User: A phenylalanine, the second of an adjacent pair on a strand, marks this site on a DUF3887 domain-containing protein from Rhodobacterales. How does the minibinder meet it?

Target: MEHSMRLFPAVALALALSPPVHAQSLTELSAEAPMPPEIMASLTDQLAEDEVLDFVRRWEGDITGDAIPDQLVQAAMVGKEGGNAWWLRHYIFIGGEGGFPAFFPLNLDDGIISAAVVGPDLVITLSTYLDSDARCCPSGTRVERIPLN

Starting binder: QAQPFGLAPGGDEDYEELQLELQEYLEENGIDPSTLSIKKFKKILSKVEKLYKKKKKKRRRRRRR

Predicted starting complex, target first:
């Protein structure tokens, strides 16, 4: 019992002393947070004629490294004619003059759990389907790295 | 779209003029937009916004004369 207690504190201290990679987590915005009109206009402009925008999730943080907040955006689309099909589109909206003047599309395919800027990368943790998962409910995770430089 | 990025449409008529200024800057400097990273694009966008604002102020001063 005494030897186990000593090992745990030493391991924790060693992890805390590792050289830091500069990491900054993005913060998920509330569904009720105001939507910048230029973001909504851009998402709407990307819709095909047979699509409607269903749901949007957004994360905010300084992705570009200039101390102006940027937004990572996940837009869920559904077909106008019904059915169970849905799909995701992802973007980084770049903060700047007039709010968010520009965006950068991403090809992720899966739903975002969390994201952080880690050194030169945007690191995104995503949900992924395991073989036993129901269509609604992925239970696995994977990590995607997007170089920023 | 042909570029890895887009300009967000706003309620400001300057959107189309800024897009033309950005396209002009890329062509004049021989920059292939498909090669730009997010941070490189942001630096270019910031430069182009500054150039556009200088041109806009110059046009408004001439109109007053």
């Amino acid at each position: 019992m005494e030897h186990s207690m000593r090992l745990f504190p030493a391991v924790a201290l060693a992890l805390a002393l590792s050289p830091p990679v500069h990491a900054q987590s993005l913060t998920e915005l509330s569904a009720e947070a105001p939507m910048p009109p230029e973001i909504m206009a851009s998402l709407t402009d990307q819709l095909a004629e047979d699509e409607v925008l269903d749901f949007v999730r957004r994360w905010e943080g300084d992705i570009t490294g200039d101390a102006i907040p940027d937004q990572l955006v996940q837009a869920a689309m559904v077909g106008k004619e019904g059915g169970n099909a849905w799909w995701l589109r992802h973007y980084i909206f770049i903060g700047g003059e007039g709010g968010f003047p520009a965006f950068f599309p991403l090809n992720l395919d899966d739903g975002i759990i969390s994201a952080a800027v880690v050194g030169p990368d945007l690191v995104i943790t995503l949900s992924t389907y395991l073989d036993s998962d129901a269509r609604c409910c992925p239970s696995g995770t994977r990590v995607e790295r997007i170089p920023l430089n | 779209q042909a570029q890895p990025f887009g300009l967000a449409p706003g309620g400001d008529e300057d959107y189309e003029e800024l897009q033309l200024e950005l396209q002009e800057y890329l062509e004049e400097n021989g920059i292939d937009p498909s090669t730009l990273s997010i941070k490189k694009f942001k630096k270019i966008l910031s430069k182009v916004e500054k150039l556009y604002k200088k041109k806009k102020k110059k046009r408004r001063r001439r109109r007053r004369r």

Model: Every structure here is a model, and each verdict on binding is computed from it rather than measured. That phenylalanine, target F104, lies against I38 on the binder's second helix. The binder's N-terminal loop makes backbone hydrogen bonds with target P101 and F103, while binder K42 and K53 form salt bridges with target D66 and E97, respectively.

User: What does P9V+G11P do?

Model: It outperforms the start in silico by a wide margin and becomes the current lead. V9 keeps proline's contact with target A41, adds D45 and hydrogen-bonds to S42 through its backbone, plausibly using the amide hydrogen that proline lacks. P11 grazes target P37, and binder Y15 settles against target E38 and P101. Neither replacement can be credited alone.

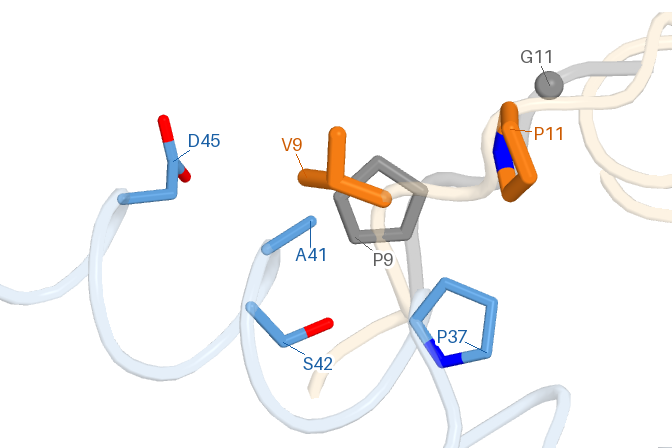
P9V+G11P near target P37, A41, S42 and D45, with old side chains gray, new ones orange and target residues blue. These views use one predicted model apiece and draw its polar contacts as dashes; the description keeps to bonds found in a majority of the models.

User: How about L36V+E49H?

Model: Predicted binding is sharply reduced. Binder position 36 only brushes target F104 either way, but H49 loses glutamate's hydrogen bond to the target E97 backbone, and binder Y15 leaves target E38 and P101. These losses may outweigh any relief from separating two negative charges.

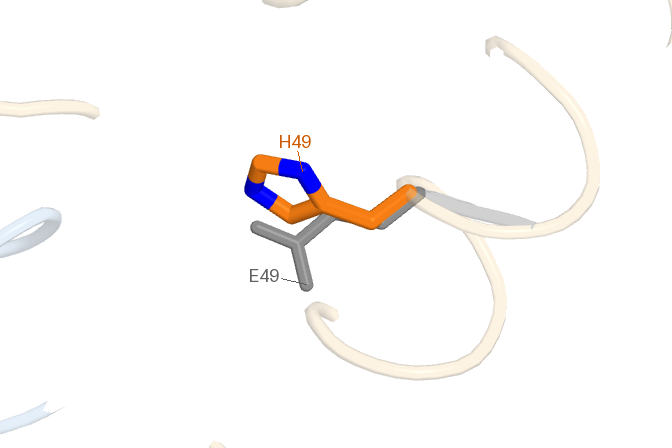
E49H, with the old binder laid onto the new pose and no target residue close enough to draw.

User: And A8L+L18Y?

Model: This variant underperforms badly in silico. L8 reaches target E38, F93, A102 and F103, and Y18 rests on target P101, which leucine only skims. However, binder V9 loses target A41 and its bond to S42, so the added bulk may unseat the loop.

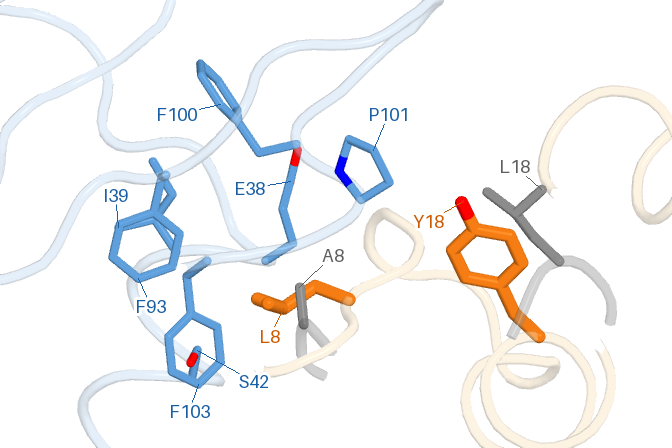
A8L+L18Y among target E38, S42, F93, P101 and F103.

User: What happens with L18F+K42F?

Model: Predicted binding is greatly reduced. No reliable pose emerges, so the new contacts are unknown. In the current lead, K42 pairs with target D66 and hydrogen-bonds to the G95 backbone. A phenylalanine side chain can do neither, a likely cost, though L18F may contribute.

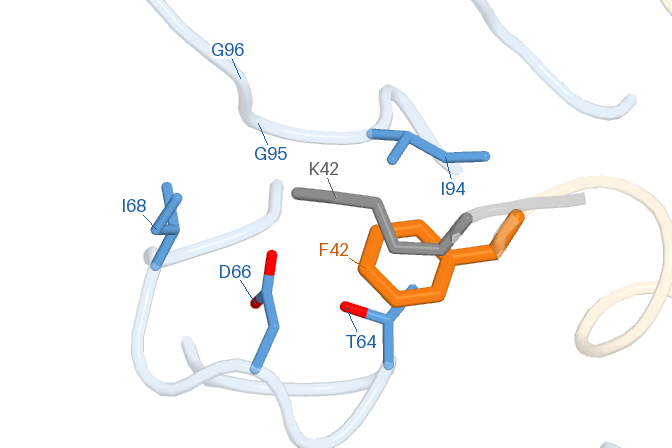
K42F beside target T64, D66, I94 and G95.

User: What about A8W+S37I?

Model: It heavily underperforms in silico, and its placement is uncertain. Binder A8 normally sits against target P101, while binder S37 hydrogen-bonds to the target L148 backbone. Tryptophan may crowd the loop, and isoleucine has no hydroxyl to offer.

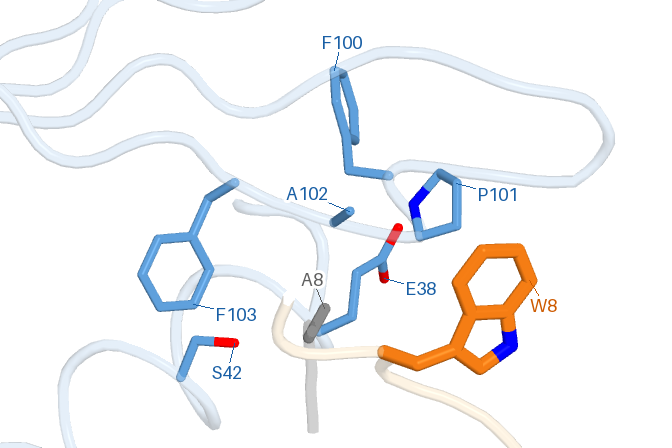
A8W near target E38, S42, P101 and F103.

User: How does L36V+S37P fare?

Model: There is a large reduction in predicted binding. P37 still touches target N149 but gives up serine's bond to L148, while V36 remains at the fringe of target F104. Binder Y15 loses target E38 and P101 in both variants containing L36V, which casts suspicion on that replacement without isolating it.

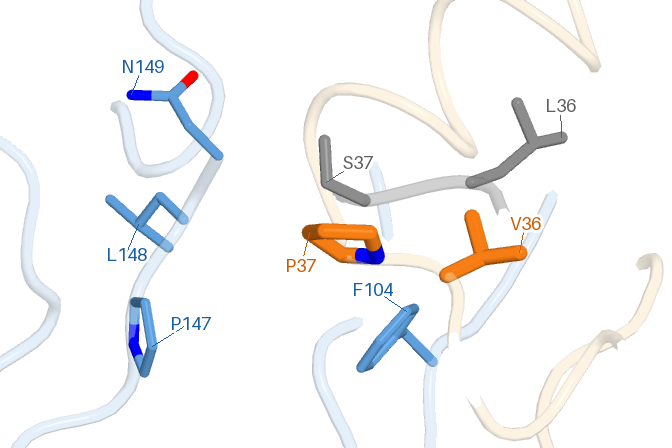
L36V+S37P beside target F104, L148 and N149.

User: And G6D+K39R?

Model: Predicted binding is improved, and both replacements join the current lead. D6 keeps glycine's backbone bond with target F103 and now also leans on that residue. R39 retains lysine's contacts with target T64 and L148 and adds hydrogen bonds to the I63 and T64 backbones, a role that suits its donor-rich guanidinium group. Binder Q3 also pairs with the target P105 backbone. Either replacement could drive the gain.

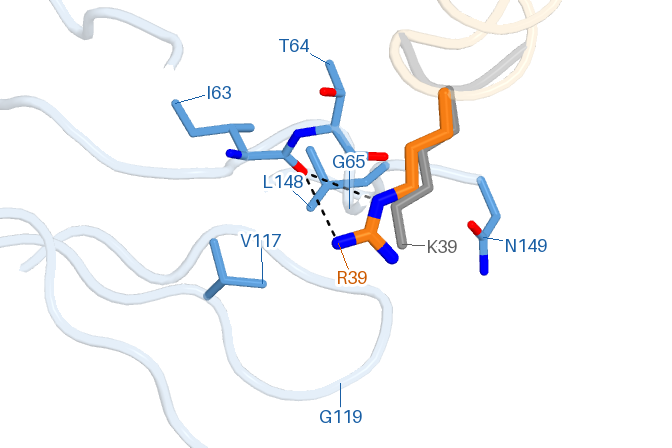
K39R among target I63, T64, G119 and L148.

User: What comes of A2I+I38W?

Model: In silico it underperforms severely, with no dependable pose. In the current lead, A2 hardly meets the target, whereas I38 fits against target F104 and L148. Tryptophan may be too large for that hydrophobic patch, although A2I cannot be excluded.

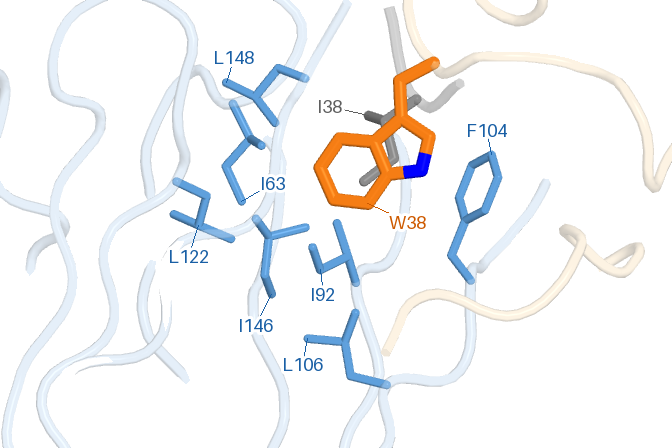
I38W among target I92, F104, I146 and L148.

User: What about A2K+S46D?

Model: Predicted binding is reduced. K2 loses alanine's faint contacts with target P105, L106 and I146, and neighboring binder Q3 lets go of P105. D46 puts a negative charge near target D66, where serine is neutral. Both repulsion and a loosened N-terminus are plausible causes.

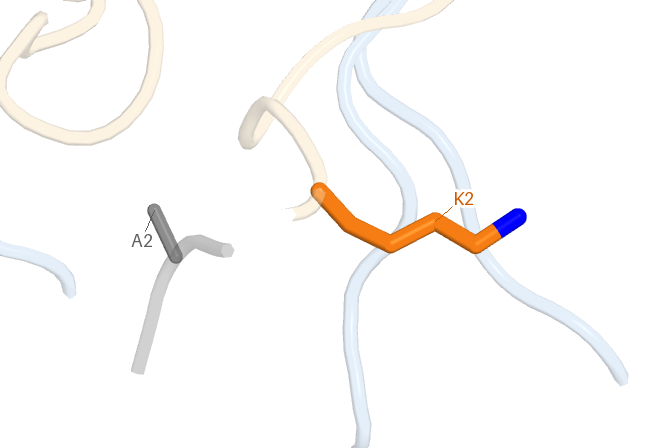
A2K, with the old binder overlaid on the new pose and no target residue near enough to show.

User: How does F5L+F41W compare?

Model: It underperforms the current lead in silico. Both positions still touch target F104, but W41 loses phenylalanine's contacts with target I94 and A102. The pose shifts, and binder A8 takes over from D6 as the backbone partner of target F103, suggesting that side-chain shape here helps align the loop.

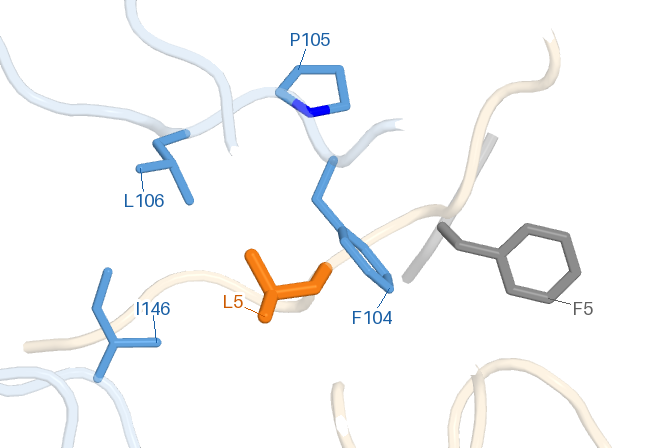
F5L near target F104, P105, L106 and I146, with the old binder laid onto the new pose.

User: And G10A+K58A?

Model: This variant outperforms in silico and becomes the current lead. Neither alanine holds a stable target contact; beforehand, G10 only skims target E38 and K58 has no steady partner. Elsewhere, binder Q3 gains a hydrogen bond to target N107 and binder P11 meets target E38, while binder K53 loses its packing against target E97. Alanine might stiffen the loop or support the helix, but the contacts give no direct explanation.

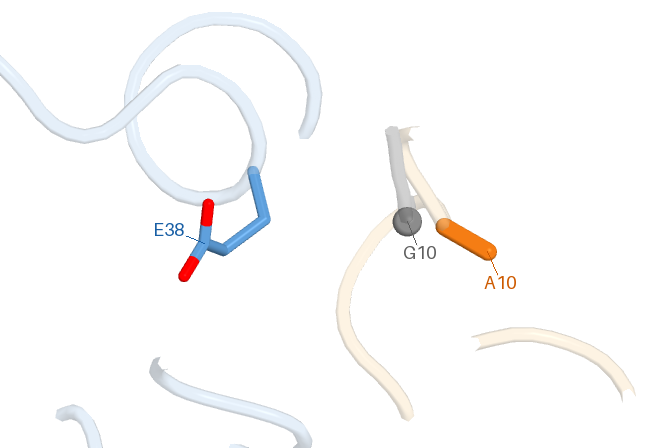
G10A beside target E38.

User: What does Q3I+V9F do?

Model: It reduces predicted binding. I3 loses glutamine's bonds to target P105 and N107, and F9 trades valine's seat on target A41, S42 and D45 for A102. Binder Q1 and D6 lose backbone bonds too, so the loop appears to slip along the target strand.

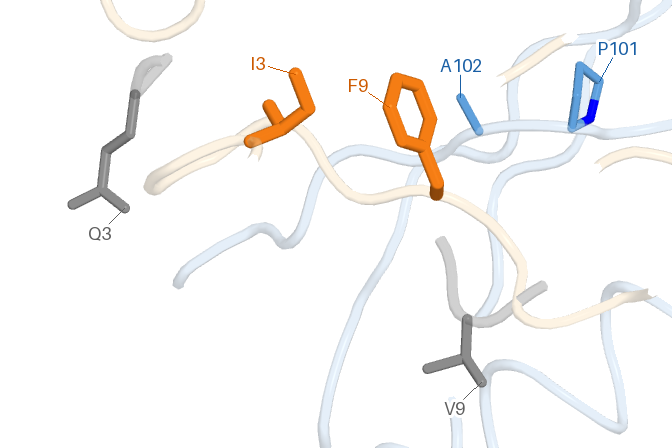
Q3I+V9F with target P101 and A102, the old binder overlaid on the new pose.

User: How about I38F+F41Q?

Model: Predicted binding is strongly reduced. F38 adds target I92 and I146 to isoleucine's contacts, but polar Q41 gives up target I94 and A102, keeping F104. Binder Q1 and Q3 also lose their hydrogen bonds. Extra packing at one position apparently cannot offset these losses.

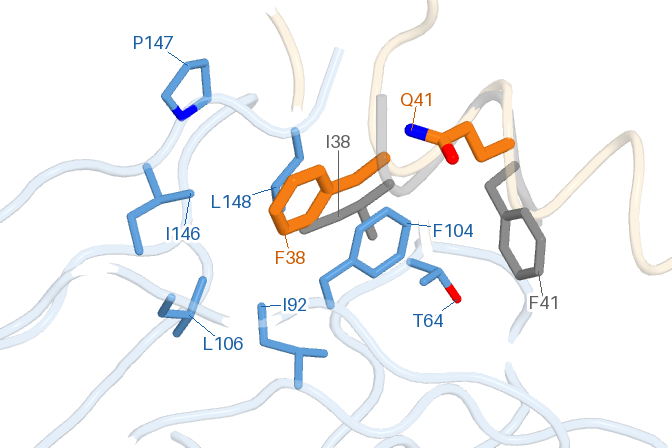
I38F+F41Q among target I92, F104, I146 and L148.

User: And V9Q+E49Q?

Model: The pair underperforms by a large margin in silico. The pose moves, with Q9 leaving target A41, S42 and D45 for P37. Q49 sheds the negative charge near target E97 but also loses the bond to its backbone. As with V9F, a larger residue may fit valine's seat poorly.

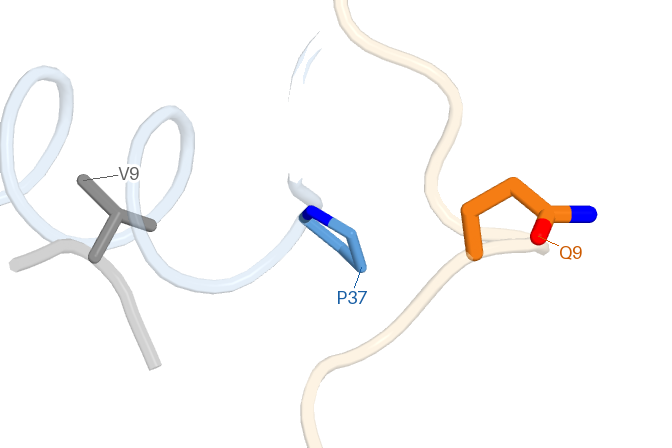
V9Q near target P37, with the old binder laid onto the new pose.

User: What happens with L7F+A8Q?

Model: Predicted binding is essentially unchanged, so the current lead stays. F7 lies against target I94 and F104, whereas leucine makes only glancing contacts. Q8 hydrogen-bonds to target Q46 and swaps alanine's backbone partner, target P101, for F103. The pose shifts and binder Q1 and Q3 lose their backbone bonds, so gains and losses may cancel.

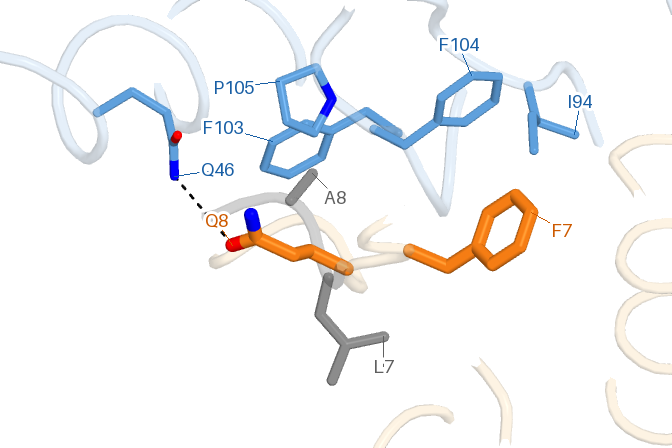
L7F+A8Q near target Q46, I94, F103 and F104, with the old binder overlaid on the new pose.

User: How does K42Y+E49D fare?

Model: It underperforms greatly in silico. Y42 keeps target T64 but loses lysine's salt bridge to D66 and bond to G95. The shorter D49 still bonds to the target E97 backbone but no longer nestles against G96 and E97. Together with the K42F variant, this suggests that lysine matters, though neither isolates it.

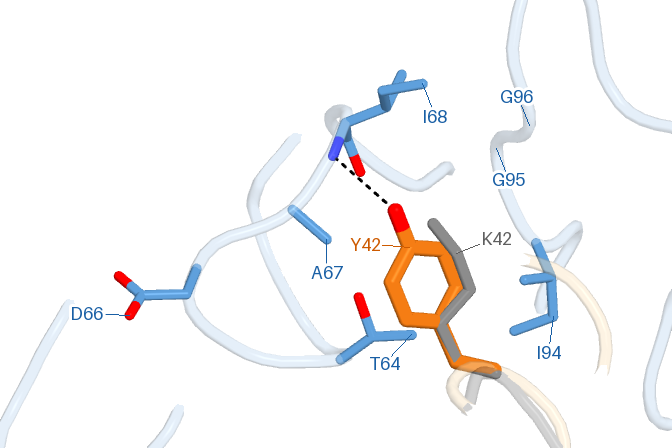
K42Y beside target T64, D66, I94 and G95.

User: Which design comes out best overall?

Model: The one carrying G6D+P9V+G10A+G11P+K39R+K58A, which far outperforms the start in silico and has a confidently predicted interface.

Its sequence: QAQPFDLAVAPDEDYEELQLELQEYLEENGIDPSTLSIRKFKKILSKVEKLYKKKKKARRRRRRR

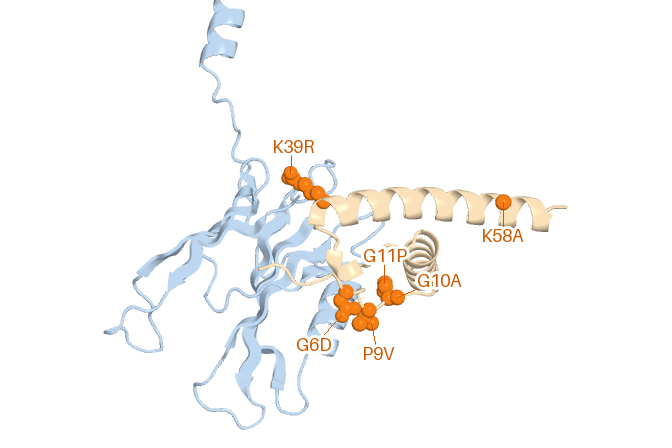
The whole final complex, with the target pale blue, the binder pale orange and side chains that differ from the start as orange spheres.

User: What does this target want from a binder?

Model: The predictions favor an extended loop, with binder Q1, Q3, D6 and A8 making backbone bonds to target N107, P105, F103 and P101, respectively. They favor a compact valine at binder position 9 against the target helix, with binder P11 and Y15 covering target E38.

On the binder's second helix, they favor hydrophobic I38 and F41 around target F104, a serine at 37 for the target L148 backbone, arginine at 39 for the backbone near target I63, and lysine at 42 for target D66. Glutamate at binder position 49 appears useful despite the like charge of target E97.

Because the replacements come in pairs, these preferences are inferences. The predictions disfavor variants with aromatics at binder positions 18, 38 or 42, larger residues at 9, valine at 36, an acid at 46, or replacements of S37, F41 or E49. Added bulk brings no predicted gain when it displaces the loop's existing hydrogen bonds.